An isoleucine on an exposed strand sat at the centre of this binding site, surrounded by aromatic side chains from both chains of an antibody Fv. It belonged to the target, a DRBM domain-containing protein from Weeksellaceae.

Target sequence: MVADIEQLKQTIQAKGFRVEHYESPMQFNIIVQTKTGDHCFGEIFTGCNVNERIIIKNRACEKLKELIKQN

Starting Fv: VH: EVQLVESGPALVKPTQTLTLTCSFSGFSVSTRPVYISWIRQPPGKALEWLALINLKPDNNYITYSSSLKTRLTISKDTSKSQVVLTMTNMDPVDTATYYCARITFNPRAKTYLLDLWGRGTLVTVSS VL: QPVLTQPPSASGTPGQRVTISCSGSSSNIGETSVSWYQQVPGTAPKLLIYGDSYRQSGVPDRFSGSKSATSASLAISGLQSEDEADYYCAAQDTSLNAFAVFGGGTKLTVL

Computed backbone of the complex, before any changes:
């Protein structure tokens, strides 16, 4: 299932970084603004089934966890 | 200085396979989701979307127009900054200008957009 | 056949306001944002309007876009001779799984 994106966003915000989360039937994107630049995680959902959308979101969660560890 | 340039044959015979290359430059492909899309336009007619591929090197995310899916293959070579489209079994009705275009996420619109188009390349299918 | 419906032509005289309609459905305009492209004959399409109503950089403020339900409209006020071009609306389509579906285009003539 999709990981706890809201908890990860709260952790990032607590570190003083800005996070933007955009989600619709057509796309998923999370942008985290750190002092070294913007980090974008997401994809277009065009042609994706439910399982593929879950994989995209889980991959983004993994990258968000890595970003948290590095900052 | 962002550029997209299409290249390929001007003339293809019916039943042959068309191969088109989009050469891109002037933007990063590793830090943000960026895609290349192919769109065609028959002379005097409307635009038709064909396919897209992501430019991030670590995976392939590909979508095709459902009506043309069986005839299309899209691929990338990020080391050469190129995207390649092939279309099998060409027919005179496939005569068109073929464009490559960039898709990027726009935070103001909160969605992905075709924000830059190449000049296009005319492909004529005739015996 | 184009998924979105536009009038095939429109015309006006310099200084007039012209509107170009675009009709779609709940699977495209109804739930995705609308873009408009200008295509001067012999050239590639250029993004004009995105996100229903935002102007792309370098586009004069006499161009405006709007959307209501499953329809969209492009308006050109203060019409000028250089506005003579083909205009296309576009959206994504969730039913067709298409990143872009286009209107048939409207040829605008400045008289």
């Amino acid at each position: 299932m999709v990981a706890d994106i809201e908890q990860l966003k709260q952790t990032i915000q607590a570190k003083g970084f800005r996070v933007e989360h955009y989600e619709s039937p057509m796309q998923f994107n999370i942008i985290v603004q750190t002092k070294t630049g913007d980090h974008c995680f997401g994809e277009i959902f065009t042609g994706c089934n439910v399982n593929e959308r879950i994989i995209i979101k889980n991959r983004a969660c993994e990258k968000l966890k890595e970003l948290i560890k590095q900052n | 200085e962002v550029q997209l340039v299409e290249s390929g044959p001007a003339l293809v015979k019916p039943t042959q396979t068309l191969t088109l290359t989009c050469s891109f430059s002037g933007f990063s492909v590793s830090t943000r989701p960026v895609y290349i899309s192919w769109i065609r336009q028959p002379p005097g007619k409307a635009l038709e979307w064909l396919a897209l591929i992501n430019l991030k090197p670590d995976n392939n995310y590909i979508t095709y127009s459902s009506s043309l899916k069986t005839r299309l293959t899209i691929s990338k070579d990020t080391s050469k900054s190129q995207v390649v489209l092939t279309m099998t079994n060409m027919d005179p009705v496939d005569t068109a200008t073929y464009y490559c275009a960039r898709i990027t996420f726009n935070p103001r619109a909160k969605t992905y957009l075709l924000d830059l188009w190449g000049r296009g390349t005319l492909v004529t299918v005739s015996s | 056949q184009p998924v979105l419906t536009q009038p095939p032509s429109a015309s006006g005289t310099p200084g007039q306001r012209v509107t170009i309609s675009c009709s779609g459905s709940s699977s495209n305009i109804g739930e995705t944002s609308v873009s408009w492209y200008q295509q001067v004959p012999g050239t590639a399409p250029k993004l004009l309007i995105y996100g229903d109503s935002y102007r792309q950089s370098g586009v004069p403020d006499r161009f405006s876009g709007s959307k209501s339900a499953t329809s969209a409209s492009l308006a050109i006020s203060g019409l000028q001779s250089e506005d003579e071009a083909d205009y296309y609306c576009a959206a994504q389509d969730t039913s067709l799984n298409a990143f872009a579906v286009f209107g048939g285009g409207t040829k605008l003539t400045v008289l």

Binder residues are marked HC (heavy chain) or LC (light chain), and unmarked residues belong to the target. Numbering is sequential along each chain and follows no antibody scheme. All structures and binding effects here were computed, and would need confirming by experiment.

The central isoleucine, Ile44, was met by HC Tyr35, HC Tyr61, HC Tyr112 and LC Phe99. Each round altered the template, meaning the best design so far, beginning with this Fv.

## Round 1: HC P33A/Y35K

In CDR-H1, HC Pro33 rested against Cys40 and Gly42, while HC Tyr35 hydrogen-bonded to Glu43 and the Ile44 backbone. Carrying HC P33A/Y35K, the binder was predicted to bind about as well as the template, which was kept.

The alanine hardly reached the target, and the lysine lay along Glu43 and Ile44 without those bonds. HC Asn54 and HC Asn59 gained hydrogen bonds to Glu43, perhaps compensating.

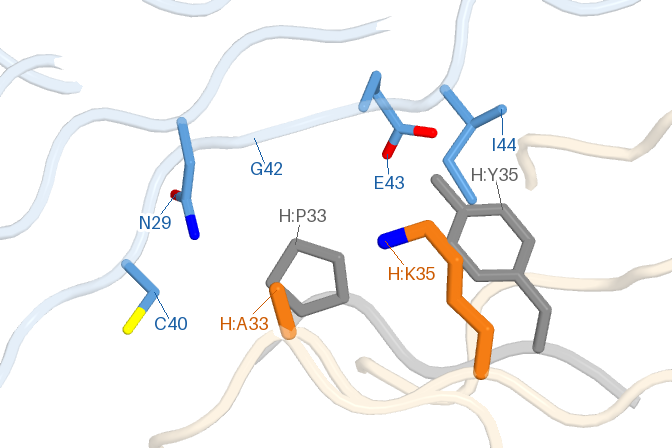
HC P33A/Y35K beside Cys40, Gly42, Glu43 and Ile44, with old side chains in gray, new ones in orange and target residues in blue. Here and below, any dashes link polar atoms that lie close in one sampled model; the description keeps to bonds found in a majority of the models.

## Round 2: HC K56Q/L114I

HC Lys56 in CDR-H2 held its positive charge close to that of Lys63, while HC Leu114 in CDR-H3 had no lasting target contact. Under HC K56Q/L114I, the predicted interface became much stronger, and this design became the template.

The neutral glutamine only grazed Lys63, and the isoleucine stayed off the target. HC Asp58 lost its salt bridge to Lys63, but Glu43 gained hydrogen bonds from HC Asn54 and HC Asn59 and contact with HC Tyr61. Relief of charge repulsion was a plausible reason, although neither change was tested alone.

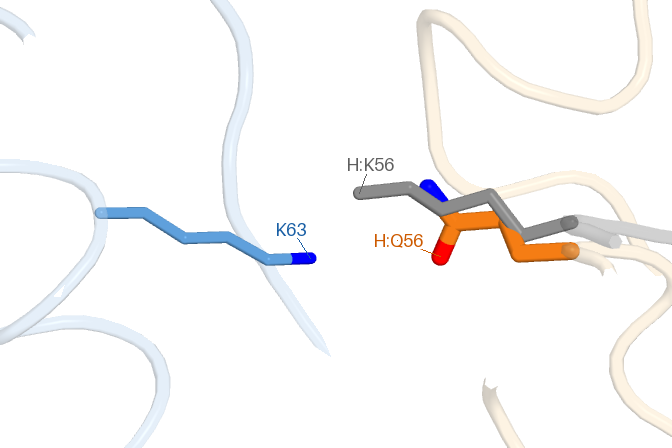
HC K56Q beside Lys63.

## Round 3: HC Y35H/Y112R

HC Tyr35 bonded to Glu43 and Ile44. HC Tyr112 in CDR-H3 lay across Gln27, Glu43 and Ile44, hydrogen-bonding to Asn29 and the backbones of Phe28 and Glu43. Our model suggested that HC Y35H/Y112R greatly hindered recognition of the target.

Histidine kept the Glu43 bond but missed the Ile44 backbone. Arginine traded the tyrosine's backbone bonds for others, and HC Asn54 and HC Asn59 let go of Glu43. The new polar contacts apparently could not replace the fit of the tyrosines.

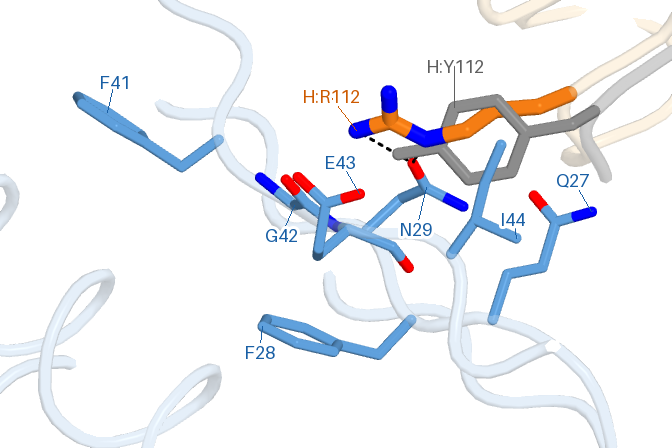
HC Y112R among Gln27, Asn29, Gly42, Glu43 and Ile44.

## Round 4: LC T94S

LC Thr94 in CDR-L3 leaned on Met26, in a target loop. Carrying LC T94S, the binder formed a modelled interaction that roughly matched the template's, so the threonine stayed.

Serine, a methyl group smaller, scarcely met Met26, and HC Pro107 slipped off Ile31. Neither contact seemed to contribute much.

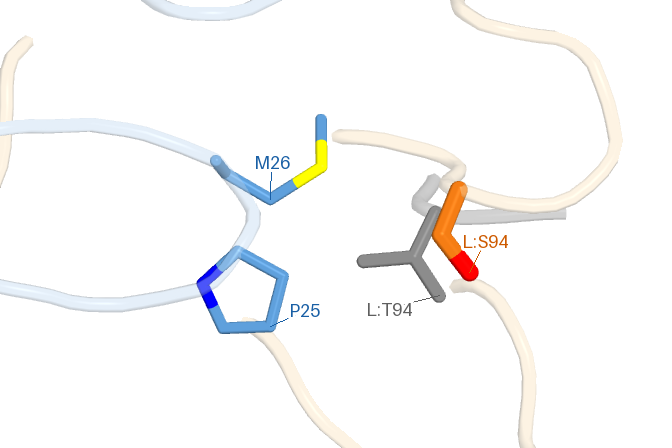
LC T94S near Pro25 and Met26.

## Round 5: HC F105M/Y112K

HC Phe105 in CDR-H3 covered Tyr22, Asn29 and Ile31 on the target's strands, while HC Tyr112 reached from Gln27 to Ile44. Under HC F105M/Y112K, the computed interface became weaker.

Methionine lost Tyr22. Lysine preserved much of the tyrosine's contact, though not its bond to the Glu43 backbone. Flexible chains probably covered this surface less well than flat rings, but either change could have caused the loss.

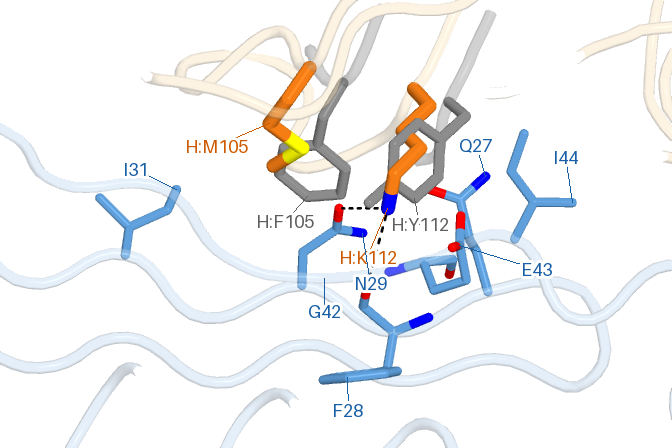
HC F105M/Y112K with Gln27, Asn29, Ile31, Glu43 and Ile44.

## Round 6: HC Y35S/Y112N

HC Tyr35 and HC Tyr112 both pressed against Glu43 and Ile44 and bonded to the target's backbone. Our model suggested that HC Y35S/Y112N severely impaired recognition.

Serine only brushed Ile44. Asparagine bonded to Gln27 and still touched Ile44, but gave up Phe28, Asn29 and Glu43. These short polar side chains likely lacked the reach and surface area of the rings.

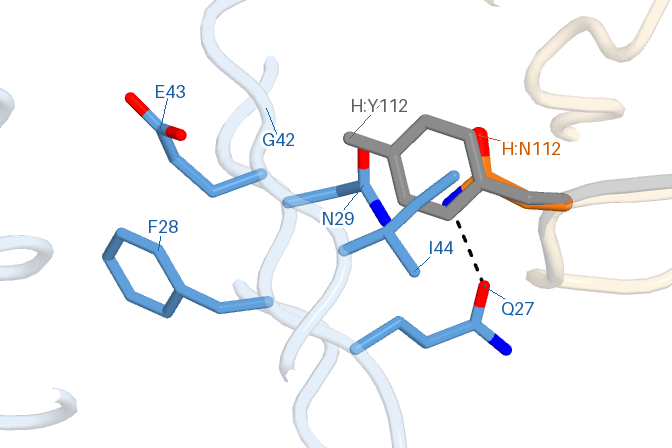
HC Y112N with Gln27, Phe28, Asn29, Glu43 and Ile44.

## Round 7: HC L52V/Y61W

In CDR-H2, HC Leu52 just reached Ile44. HC Tyr61 lay against Glu43, Ile44 and Cys48 and bonded to the backbones of Ile44 and Thr46. Carrying HC L52V/Y61W, the binder was predicted to bind more weakly than the template.

Valine remained marginal. Tryptophan kept the Ile44 backbone bond but lost both the packing there and the Thr46 bond, suggesting that a larger ring without a hydroxyl fitted less well.

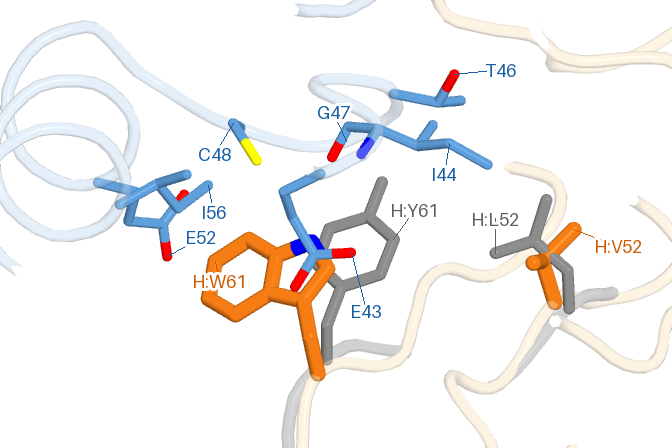
HC L52V/Y61W near Glu43, Ile44, Thr46 and Cys48.

## Round 8: HC L52Y

HC Leu52, with its glancing contact to Ile44, was next changed alone. Under HC L52Y, the predicted interface became neither clearly stronger nor weaker, and the template stood.

Tyrosine settled against Ile44 and Thr46 and hydrogen-bonded to the latter. Burying a hydroxyl means giving up its bonds to water, which may have cancelled the benefit.

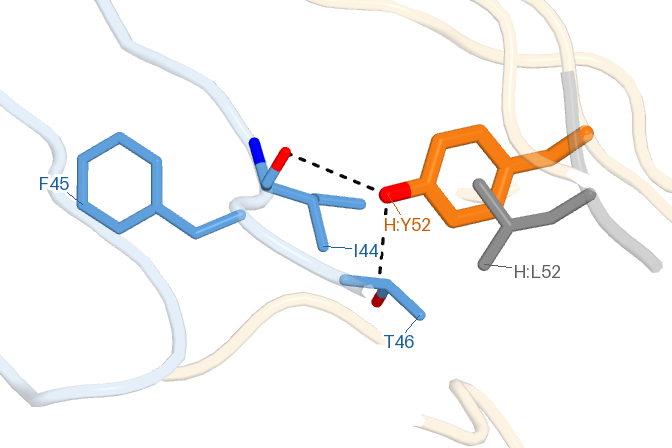
HC L52Y beside Ile44, Phe45 and Thr46.

## Round 9: HC F105Y/LC Q92F

HC Phe105 covered Tyr22, Asn29 and Ile31, and LC Gln92 in CDR-L3 touched Met26. Our model suggested that HC F105Y/LC Q92F hindered recognition.

The new LC phenylalanine kept Met26 and added Thr46, but HC Tyr105 lost Tyr22, as methionine had. Its hydroxyl may have shifted the ring, though the LC change could also have been responsible.

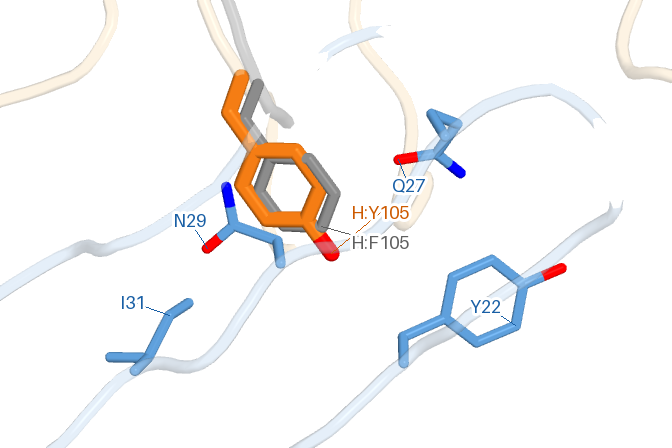
HC F105Y with Tyr22, Asn29 and Ile31.

## Round 10: HC P33L/T111V

HC Pro33 sat against Cys40 and Gly42, and HC Thr111 in CDR-H3 skimmed Gln27. Carrying HC P33L/T111V, the binder formed a far weaker predicted interaction than the template did.

Both replacements kept those contacts, yet HC Arg32 left Cys40, and HC Asn54 and HC Asn59 lost their Glu43 bonds. Since alanine had been tolerated in round 1, leucine's bulk was a likelier cause than the loss of proline, with the valine's share unknown.

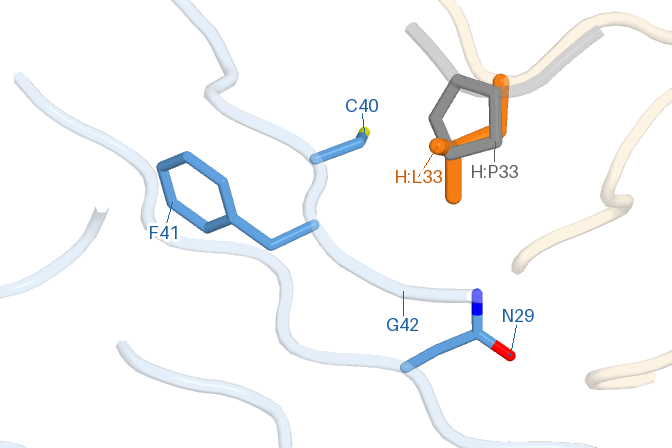
HC P33L beside Cys40, Phe41 and Gly42.

## Round 11: HC Y35F/LC F99R

HC Tyr35 bonded to Glu43 and the Ile44 backbone, while LC Phe99 in CDR-L3 rested on Ile44. Under HC Y35F/LC F99R, the modelled interface weakened.

HC Phe35 kept the packing but had no hydroxyl to bond with. Arginine reached Gln27 while still touching Ile44. Round 1 had lost the same tyrosine bonds at no net cost, so placing a charge against hydrophobic Ile44 may have contributed here.

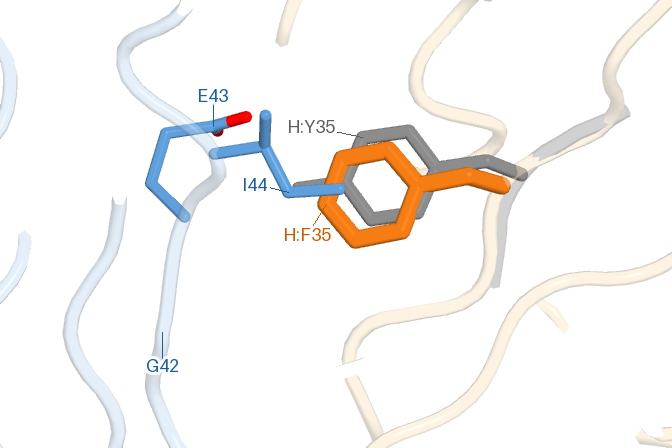
HC Y35F with Gly42, Glu43 and Ile44.

## Round 12: HC N59S

HC Asn59 in CDR-H2 donated a hydrogen bond to Glu43. Our model suggested that HC N59S enhanced recognition, and it joined HC K56Q/L114I in the template.

Serine made little contact with Glu43, and the framework residue HC Thr63 lost its bond to the Thr46 backbone. The contacts did not explain the gain.

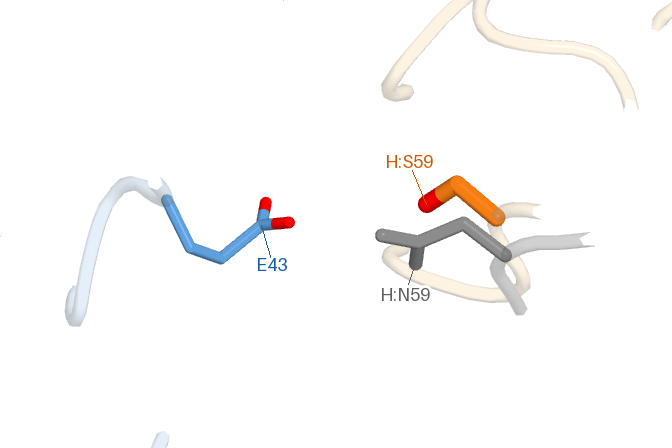
HC N59S beside Glu43.

## Round 13: HC Y61F/LC F99Y

In the new template, HC Tyr61 touched Glu43, Ile44 and Cys48 and bonded to the Thr46 backbone, while LC Phe99 still met Ile44. Carrying HC Y61F/LC F99Y, the binder was expected to hold the target less tightly than the template did.

HC Phe61 kept its packing but lost the bond, and LC Tyr99 added contact with Thr46. Elsewhere, HC Thr63 regained its Thr46 bond, HC Leu52 left Ile44 and HC Phe105 left Ile31. Together with round 7, this hinted that the HC Tyr61 hydroxyl mattered, although neither round isolated it.

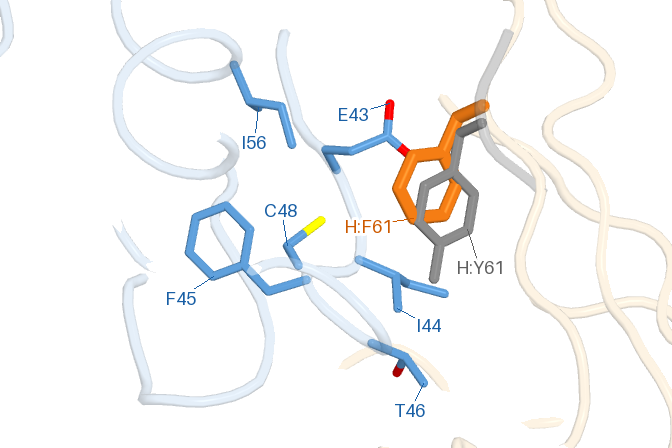
HC Y61F with Glu43, Ile44, Thr46 and Cys48.

## Round 14: HC P107I

HC Pro107 in CDR-H3 hovered at the edge of Glu20, Tyr22 and Ile31. Under HC P107I, the computed interface stayed about as strong, and the proline was retained.

Isoleucine made firmer contact with Ile31, while HC Tyr112 lost its bond to Asn29. These effects may have offset each other.

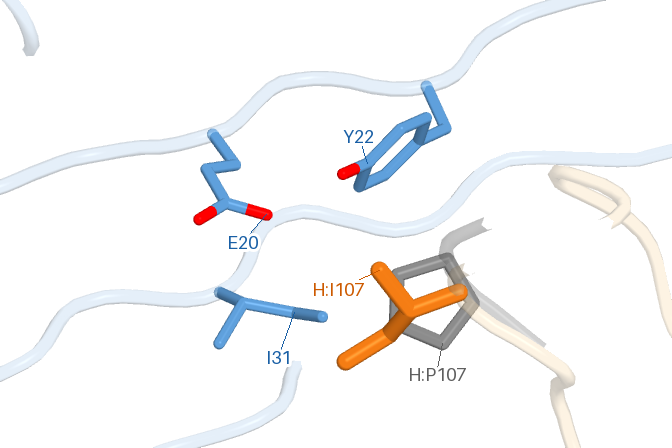
HC P107I near Glu20, Tyr22 and Ile31.

## Round 15: HC T31E

HC Thr31 in CDR-H1 had only a faint contact with Cys40. Our model suggested that HC T31E had little effect on recognition, and it was not carried forward.

Glutamate was just as peripheral, and its charge probably remained in water.

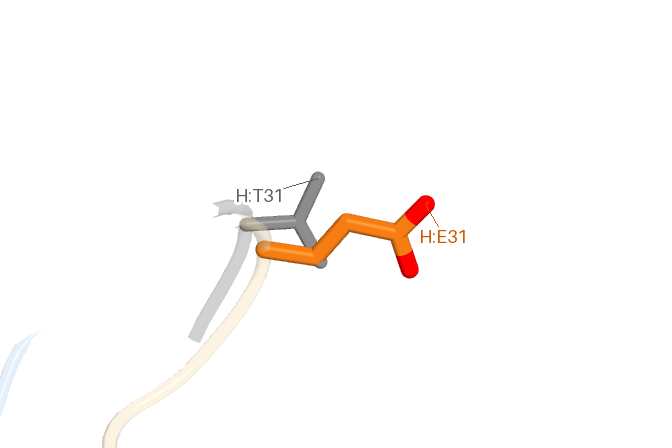
HC T31E, with no target residue near enough to be drawn.

## Round 16: HC F105Q

HC Phe105 still lay over Tyr22, Asn29 and Ile31. Carrying HC F105Q, the binder formed a weaker predicted interaction than the template did.

Glutamine hydrogen-bonded to Asn29 but lost Tyr22 and Ile31, and new bonds from HC Tyr61 and HC Thr63 to the target's backbone did not make up the difference. As a lone change, it gave the clearest sign that this patch preferred nonpolar cover.

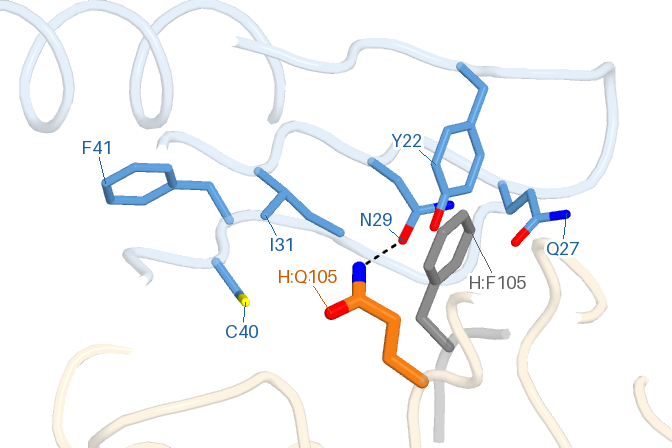
HC F105Q with Tyr22, Asn29 and Ile31.

## The resulting design

The best design came from round 12. It carried HC K56Q/N59S/L114I and was predicted to bind far better than the starting Fv, with moderate confidence in the modelled interface. The salt bridge from HC Asp58 to Lys63 was present again.

Final Fv: VH: EVQLVESGPALVKPTQTLTLTCSFSGFSVSTRPVYISWIRQPPGKALEWLALINLQPDSNYITYSSSLKTRLTISKDTSKSQVVLTMTNMDPVDTATYYCARITFNPRAKTYLIDLWGRGTLVTVSS VL: QPVLTQPPSASGTPGQRVTISCSGSSSNIGETSVSWYQQVPGTAPKLLIYGDSYRQSGVPDRFSGSKSATSASLAISGLQSEDEADYYCAAQDTSLNAFAVFGGGTKLTVL

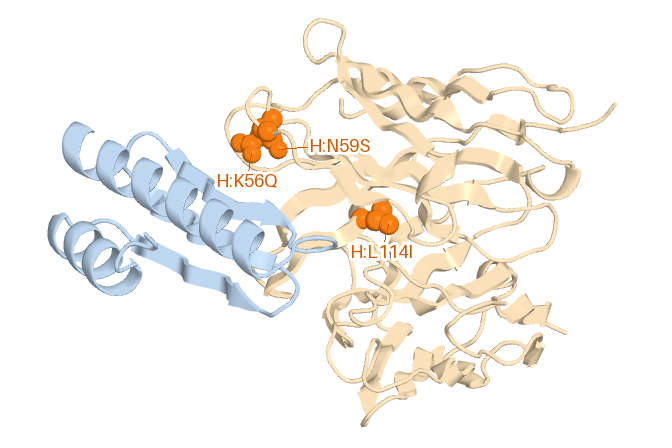
The whole final complex, with the target in pale blue, the binder in pale orange and the side chains of HC K56Q/N59S/L114I as orange spheres.

The predictions favored a binder that surrounded Glu43 and Ile44 with aromatic rings: tyrosines at HC 35, 61 and 112, able to pack and also bond to the target's backbone, and phenylalanine at LC 99. That evidence came from paired changes, and HC 35 did accept lysine in one pairing. At HC 105 they favored phenylalanine, the only residue tried there that held contact with Tyr22. In CDR-H2 they favored a small serine at HC 59 and a neutral glutamine at HC 56, the latter tested only alongside HC L114I.

Changes at HC 31, 52 and 107 and at LC 94 made little predicted difference, even when they added contacts. The likely things to avoid were a positive charge facing Lys63, extra bulk at HC 33, loss of the HC Tyr61 hydroxyl, and short or flexible side chains in place of the rings at HC 105 and HC 112.